Recognizing a mixed nonpolar and acidic surface on a DUF4926 protein

A site that mixes nonpolar side chains with carboxylates poses a double problem: a binder has to cover the greasy groups while leaving each charge either a polar partner or access to water. The target here, a DUF4926 domain-containing protein from Mycobacteriales, presents such a surface on its strands and adjoining loops. All structures and outcomes below are computed, with each verdict resting on a predicted interface and none on an experiment.

The target sequence is: MGGVSAMKPEEFDIVRLVRPLQDHDLPVGAEGTVVMDYTQYRPEEAPVSYEVEFTNTDHETLAVVTVREEDLQVVNRGGLSNPTPA

The starting binder, a 92-residue miniprotein, is: NSKKARRKARRRHLPTLEAAVEYALKSDPELRNDKEFNDSISEFLKYKSEIISIQKKIRKKPSKELKKEFKEAKSKLIEYYLKIYNIVLAAI

Predicted complex (target, then binder):
Amino acid sequence: MGGVSAMKPEEFDIVRLVRPLQDHDLPVGAEGTVVMDYTQYRPEEAPVSYEVEFTNTDHETLAVVTVREEDLQVVNRGGLSNPTPA
Amino acid sequence: NSKKARRKARRRHLPTLEAAVEYALKSDPELRNDKEFNDSISEFLKYKSEIISIQKKIRKKPSKELKKEFKEAKSKLIEYYLKIYNIVLAAI
């Protein structure tokens, strides 16, 4: 939750936007799943960024966007509290 | 203010791939006709679609085969991500 130092986004995490992505019509609070964590593959060259698949409430893909870490907040933090692979 | 310190500061503030491509095309419009650039974009988009598809399958029902396919597709995605990024950073 807010106020902690970062929970770093990881692949498969559910994340939400803390700032809008106007170029993709995505508001603050839009939720998505981390598809790719670029920092694990390019730590020396990367902006700290992730590929995120944003979905609507019907789980339809709204956009797949490269997003900076500072624009994301991890929603599914504990893994154990909501760790449903299926 | 060494070259090393300047390079490090630049990396902290590097744009996303999308933004870097946009800036590069403004700086060097001929890049849109570059074969290596266009081929790399095409491959990147192909593997991006593939990893999204595989991840959806893993979320529904994980398997060793799907995780292996996911890892392989990600390896290809990052290969083309890096090609594009290096091309466009040289242009901006």

From the binder's fourth helix, Ile51, Ile52 and Ile58 cover target Val35, Val64 and Phe12, while Lys48 and Lys56 pair with target Glu51 and Glu53. The fifth helix lies across target Glu11, Met36 and Tyr38, and a binder loop reaches target Thr66 and Arg68. Each variant is made from the running best, initially this design, and judged against it. Mutations are always in the binder.

Changing Tyr81 to Phe in the fifth helix is predicted to impair binding. Either ring rests on target Tyr38, but elsewhere binder Gln55 loses its hydrogen bond to the target backbone, and binder Ile58 and Arg59 leave target Phe12. The missing hydroxyl may subtly alter how the binder sits.

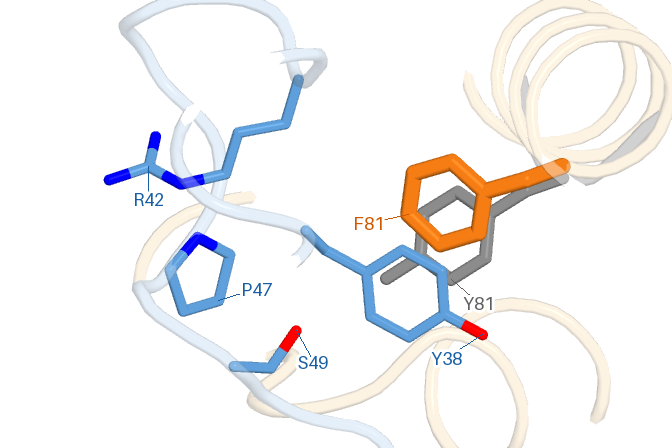
Tyr81 to Phe, with the old side chain gray, the new one orange, and target Tyr38, Arg42, Pro47 and Ser49 blue. In every panel, a dashed line is a polar contact in that particular model; the description keeps to bonds found in a majority of the models.

With Arg11 to Val and Leu82 to Ala, the modelled interface deteriorates. Binder Arg11, in the first helix, only grazes target Glu45, whereas Leu82, in the fifth, lies against target Arg42. The variant cannot be placed reliably, so lost packing is only a possible cause.

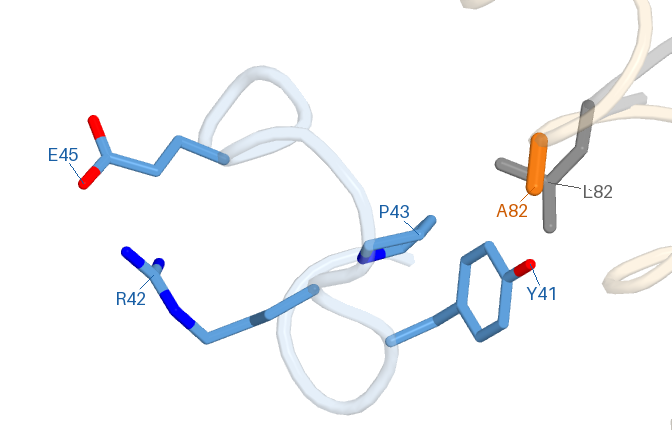
Leu82 to Ala beside target Tyr41, Arg42, Pro43 and Glu45.

Combining Leu14 to Asp, Thr16 to Asp and Phe70 to Ile is predicted to weaken binding. The original loop residues supply a backbone hydrogen bond to target Arg68 and packing on target Thr66, and binder Phe70 meets target Phe12. No dependable arrangement emerges, and the added charges cannot be separated from the lost ring.

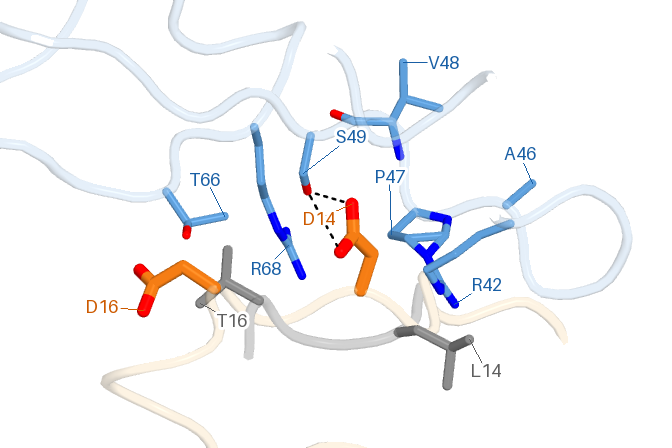
Leu14 to Asp and Thr16 to Asp near target Pro47, Thr66 and Arg68.

Lys74 to Asn makes the modelled interaction much weaker. From the fifth helix, lysine lays its hydrocarbon stem on target Met36 and forms a salt bridge with target Glu11. Short, neutral asparagine probably can do neither, although its placement is uncertain.

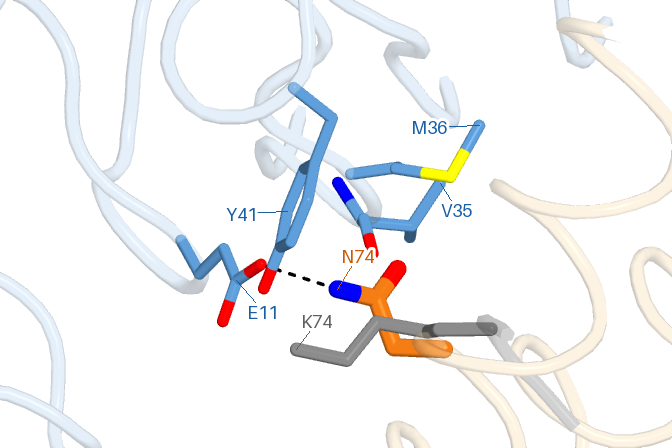
Lys74 to Asn with target Glu11, Val35, Met36 and Tyr41.

Together, Thr16 to Tyr, Lys48 to Asn and Tyr81 to Gln are predicted to be severely damaging. The replaced residues touch target Thr66, Glu51, Val64 and Tyr38. Giving up a salt bridge and an aromatic contact while enlarging a loop residue offers several explanations, and there is no trustworthy complex to choose among them.

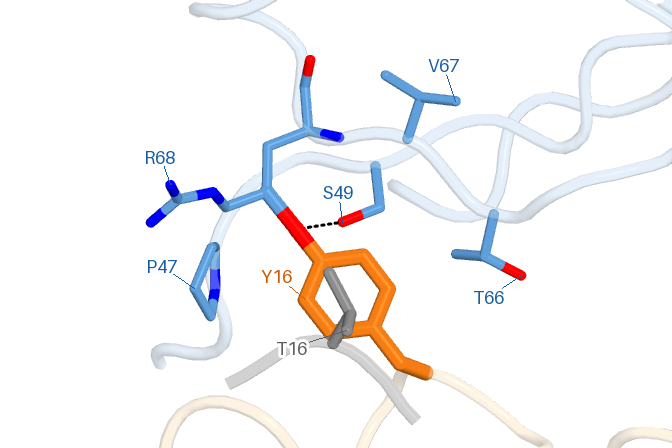
Thr16 to Tyr near target Pro47, Ser49, Thr66 and Arg68.

When His13 to Asn accompanies Ile52 to Asp, the modelled interface deteriorates sharply. Binder His13 hardly reaches target Arg68, but Ile52 covers target Val64. A carboxylate on that nonpolar spot, near target Glu53, is the likelier culprit, though the mutations are not tested apart and the docking is unresolved.

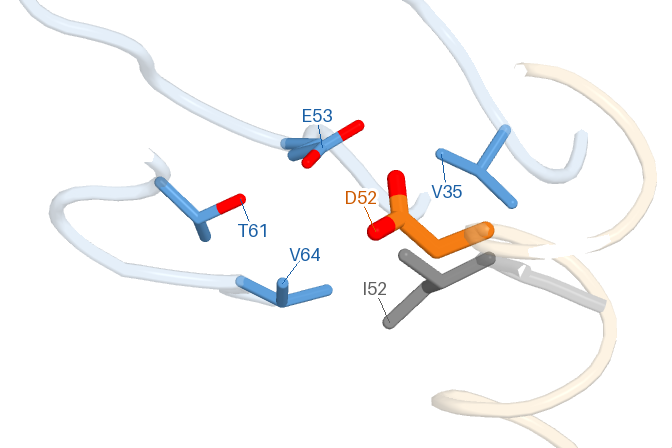
Ile52 to Asp, laid onto the earlier design's pose, with target Val35, Glu53, Thr61 and Val64.

Arg11 to Glu is predicted to impair binding. A marginal contact with target Glu45 gives way to no persistent contact, and distant interactions lapse, including the salt bridge from binder Lys56 to target Glu53. Repulsion from an acidic surface is plausible, but the local contacts explain little.

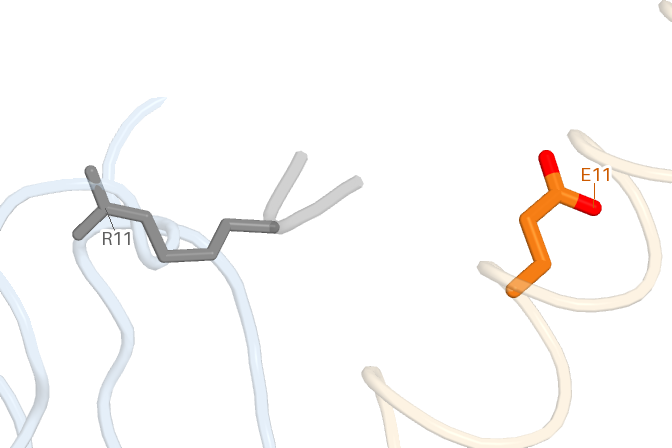
Arg11 to Glu, with the old binder laid onto the new pose and no target residue close enough to draw.

Gln55 to Met, in the fourth helix, is predicted to be tolerated, with no real change, and is not kept. Glutamine touches target Phe12 and Val35 and hydrogen bonds to the backbone of target Val34. Methionine retains the packing and adds target Thr33, perhaps offsetting both the lost bond and the retreat of binder Arg59 from target Phe12.

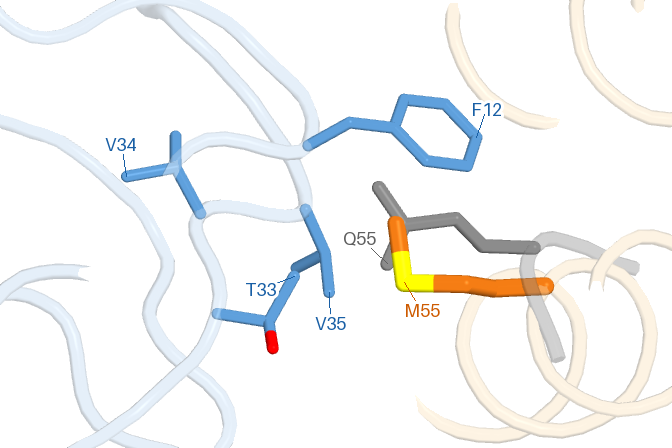
Gln55 to Met among target Phe12, Thr33, Val34 and Val35.

With Pro15 to His and Lys56 to Arg, the modelled interface improves, and both mutations enter the running best. In the binder loop, histidine settles against target Pro47 and Arg68, which proline only brushes. Arginine preserves lysine's salt bridge to target Glu53 and hydrogen bond to target Thr61. Elsewhere, binder Ile51 gains target Met36 as binder Lys48 leaves target Val64. Either mutation could be responsible.

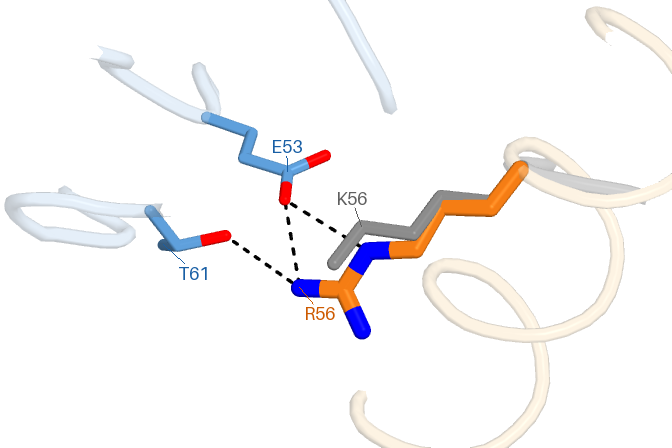
Lys56 to Arg facing target Glu53 and Thr61.

Pairing Arg56 to Phe with Lys74 to Glu is predicted to weaken binding greatly. The cationic partners of target Glu53 and Glu11 both disappear, and no convincing complex is found. The new glutamate probably adds repulsion where there was attraction.

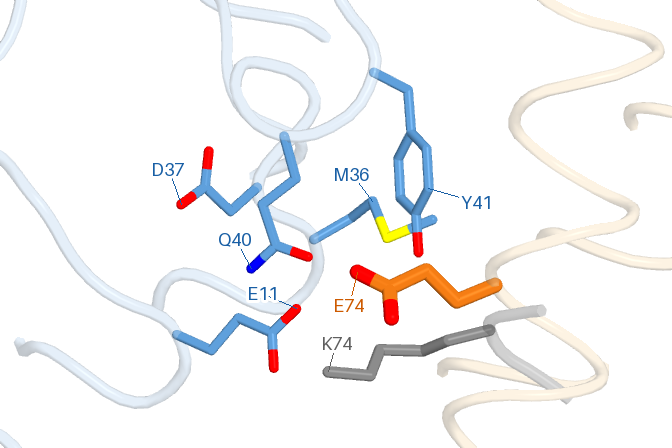
Lys74 to Glu near target Glu11, Met36, Asp37 and Gln40.

Under Arg56 to Lys, Ile58 to Met and Tyr85 to Phe, the modelled interaction gets far weaker. The restored lysine scarcely reaches target Glu53 and Thr61. Binder Met58 still meets target Phe12, and binder Phe85 still meets target Pro43 and Ala46, but binder Ile51 loses target Val35 and Met36. This suggests a loosened fourth helix, for which a new salt bridge from binder Arg10 to target Glu45 does not compensate.

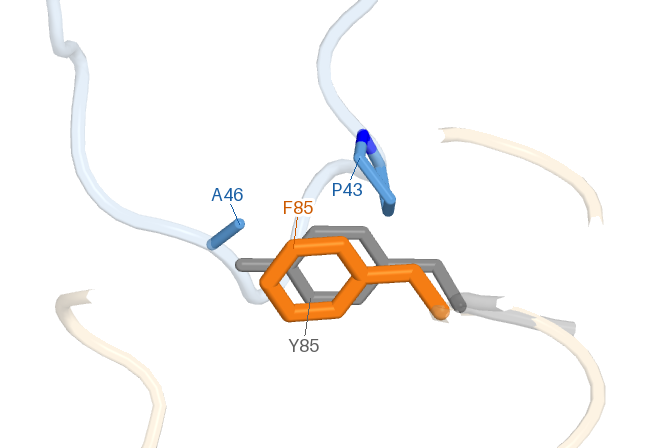
Tyr85 to Phe beside target Pro43 and Ala46.

The fifth-helix set of Phe70 to Tyr, Ile78 to Met and Tyr85 to Phe is predicted to be advantageous and is carried forward. Binder Tyr70 stays on target Phe12 while adding hydrogen bonds to target Glu11 and the Val35 backbone. Binder Met78 covers target Met36, Tyr38 and Tyr41, as isoleucine does, and the ring at 85 moves from target Pro43 and Ala46 to Glu45, Ala46 and Pro47. The new hydrogen bonds are an attractive explanation, but no variant isolates them.

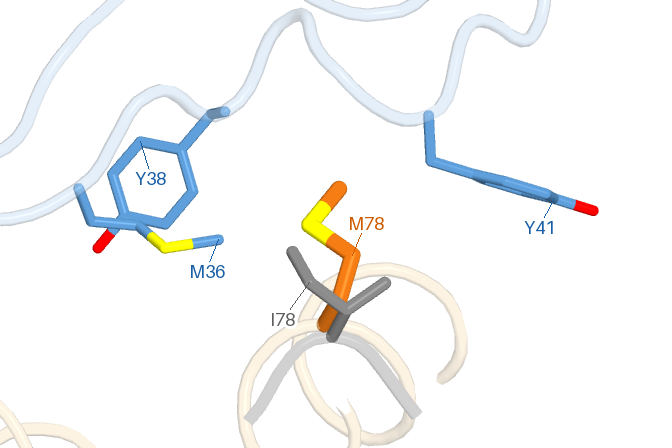
Ile78 to Met against target Met36, Tyr38 and Tyr41.

Lys48 to Arg is predicted to impair binding. Arginine keeps the salt bridge to target Glu51 and adds packing and a backbone hydrogen bond at target Val64, while binder Phe85 loses target Glu45. These contacts do not account for the decline.

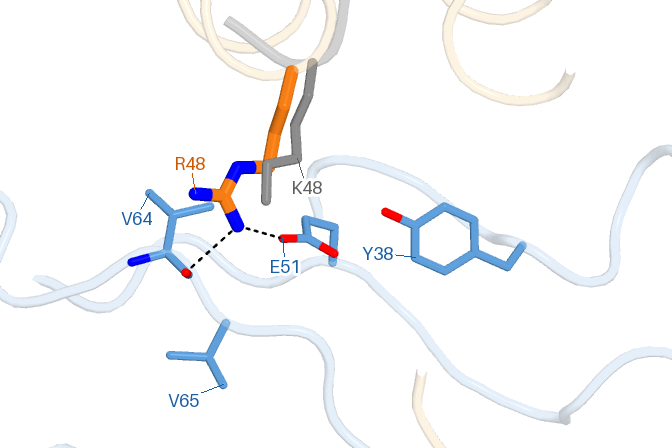
Lys48 to Arg with target Tyr38, Glu51, Val64 and Val65.

After His13 to Gln and Met78 to Val, the modelled interface deteriorates greatly. Neither residue at 13 holds a lasting contact. Valine at 78 keeps target Tyr41 but loses target Met36 and Tyr38, and binder Phe44 also leaves that Tyr38 ring. Valine seems too short for a patch that both isoleucine and methionine span.

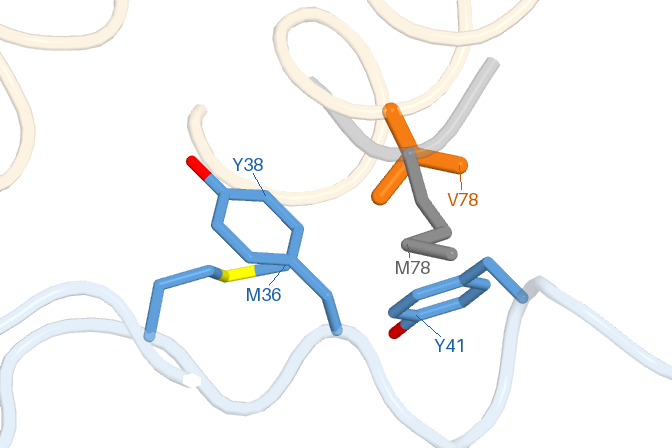
Met78 to Val beside target Met36, Tyr38 and Tyr41.

A variant carrying Tyr70 to Trp, Phe85 to Ile and Leu89 to Glu is predicted to weaken binding. Tryptophan touches target Glu11, Phe12 and Leu80 but lacks tyrosine's hydrogen bonds. Isoleucine lets go of the target loop around Ala46, and position 89 remains at the fringe of target Glu45. Either loss could contribute, as could the added negative charge.

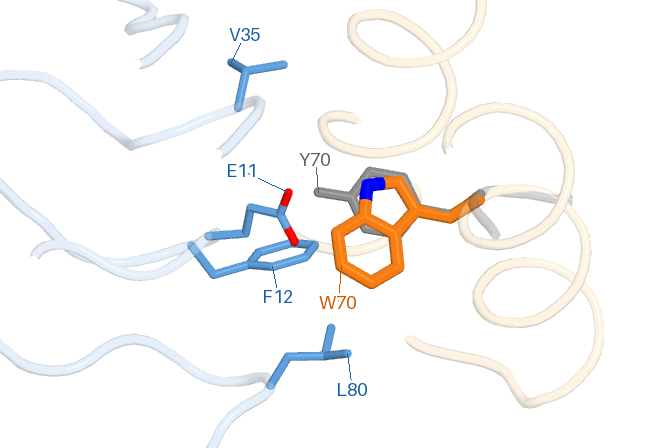
Tyr70 to Trp among target Glu11, Phe12, Val35 and Leu80.

Gln55 to Arg is predicted to be highly damaging. The arginine gives up target Phe12 and the Val34 backbone and forms a salt bridge with target Glu53. The binder shifts, and despite some new contacts, its Arg56 loses that same glutamate and its Thr16 leaves target Thr66. The adjacent arginines appear to compete for one partner.

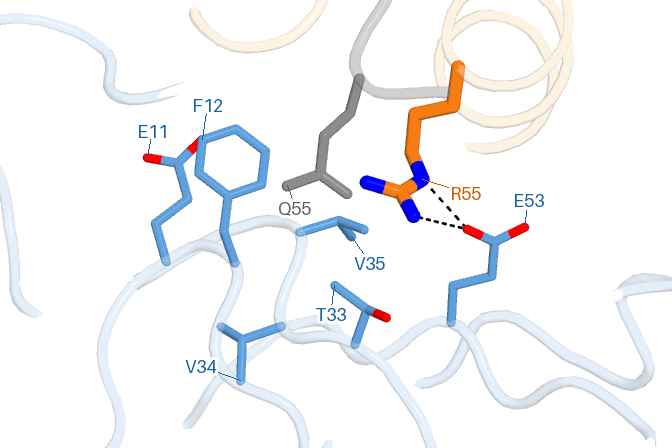
Gln55 to Arg with target Phe12, Thr33, Val35 and Glu53.

With His13 to Gln, Lys48 to Arg and Glu69 to Gln, the modelled interaction gets weaker. Binder positions 13 and 69 make no stable contact before or after. Arginine again adds target Val64, and binder Glu18 gains a hydrogen bond to target His24. The gains leave the result unexplained, although it agrees with that of Lys48 to Arg alone.

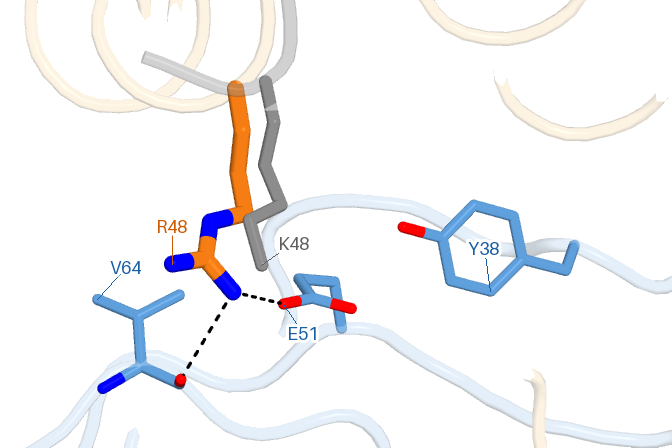
Lys48 to Arg near target Tyr38, Glu51 and Val64.

Gln55 to Ser is predicted to strengthen binding and joins the running best. Serine keeps target Phe12 and Val35 without the backbone hydrogen bond. Although binder Ile52 loses target Val35, binder Arg56 and Tyr70 now nestle against target Glu53 and Glu11, and binder Arg59 hydrogen bonds to target Thr33. A smaller side chain may let its neighbors approach more closely.

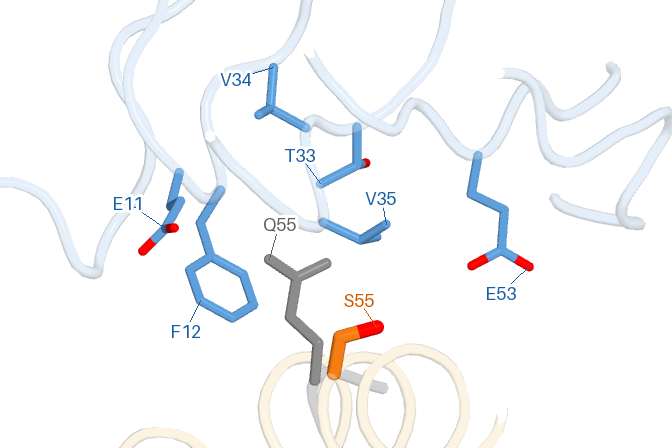
Gln55 to Ser with target Glu11, Phe12, Thr33, Val35 and Glu53.

The overall best design carries Pro15 to His, Gln55 to Ser, Lys56 to Arg, Phe70 to Tyr, Ile78 to Met and Tyr85 to Phe. Its interface is confidently modelled and is predicted to be far better than the starting one.

Its sequence is: NSKKARRKARRRHLHTLEAAVEYALKSDPELRNDKEFNDSISEFLKYKSEIISISRKIRKKPSKELKKEYKEAKSKLMEYYLKIFNIVLAAI

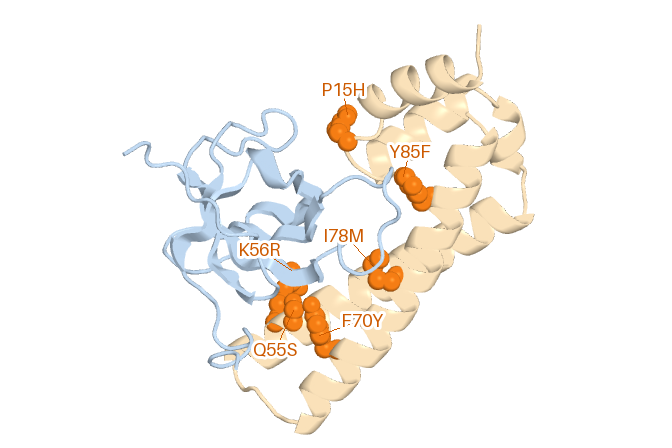
The whole final complex, with the target pale blue, the binder pale orange, and side chains that differ from the start as orange spheres.

The predictions favor two helices that cover the target's nonpolar residues and meet its glutamates with long cations. On the binder, that means lysine at 48 for target Glu51, arginines at 56 and 59 for target Glu53, and notably lysine at 74 for target Glu11 and Met36. Nonpolar cover comes from binder Ile52 on target Val64, binder Ile58 on target Phe12, and binder Leu77, Met78 and Tyr81 over target Met36 and Tyr38. Small serine is preferred at 55. Evidence from combined mutations also supports tyrosine at 70 for both packing and hydrogen bonding, an aromatic ring at 85 against the target loop around Ala46, and histidine at 15 against target Arg68.

The predictions disfavor carboxylates facing this acidic surface, shortened side chains over its nonpolar patches, removal of the hydroxyl at binder position 81, and arginine at 48 or 55. Positive charge appears to help where it has a suitably placed partner, and an added contact counts for little if it unsettles those around it.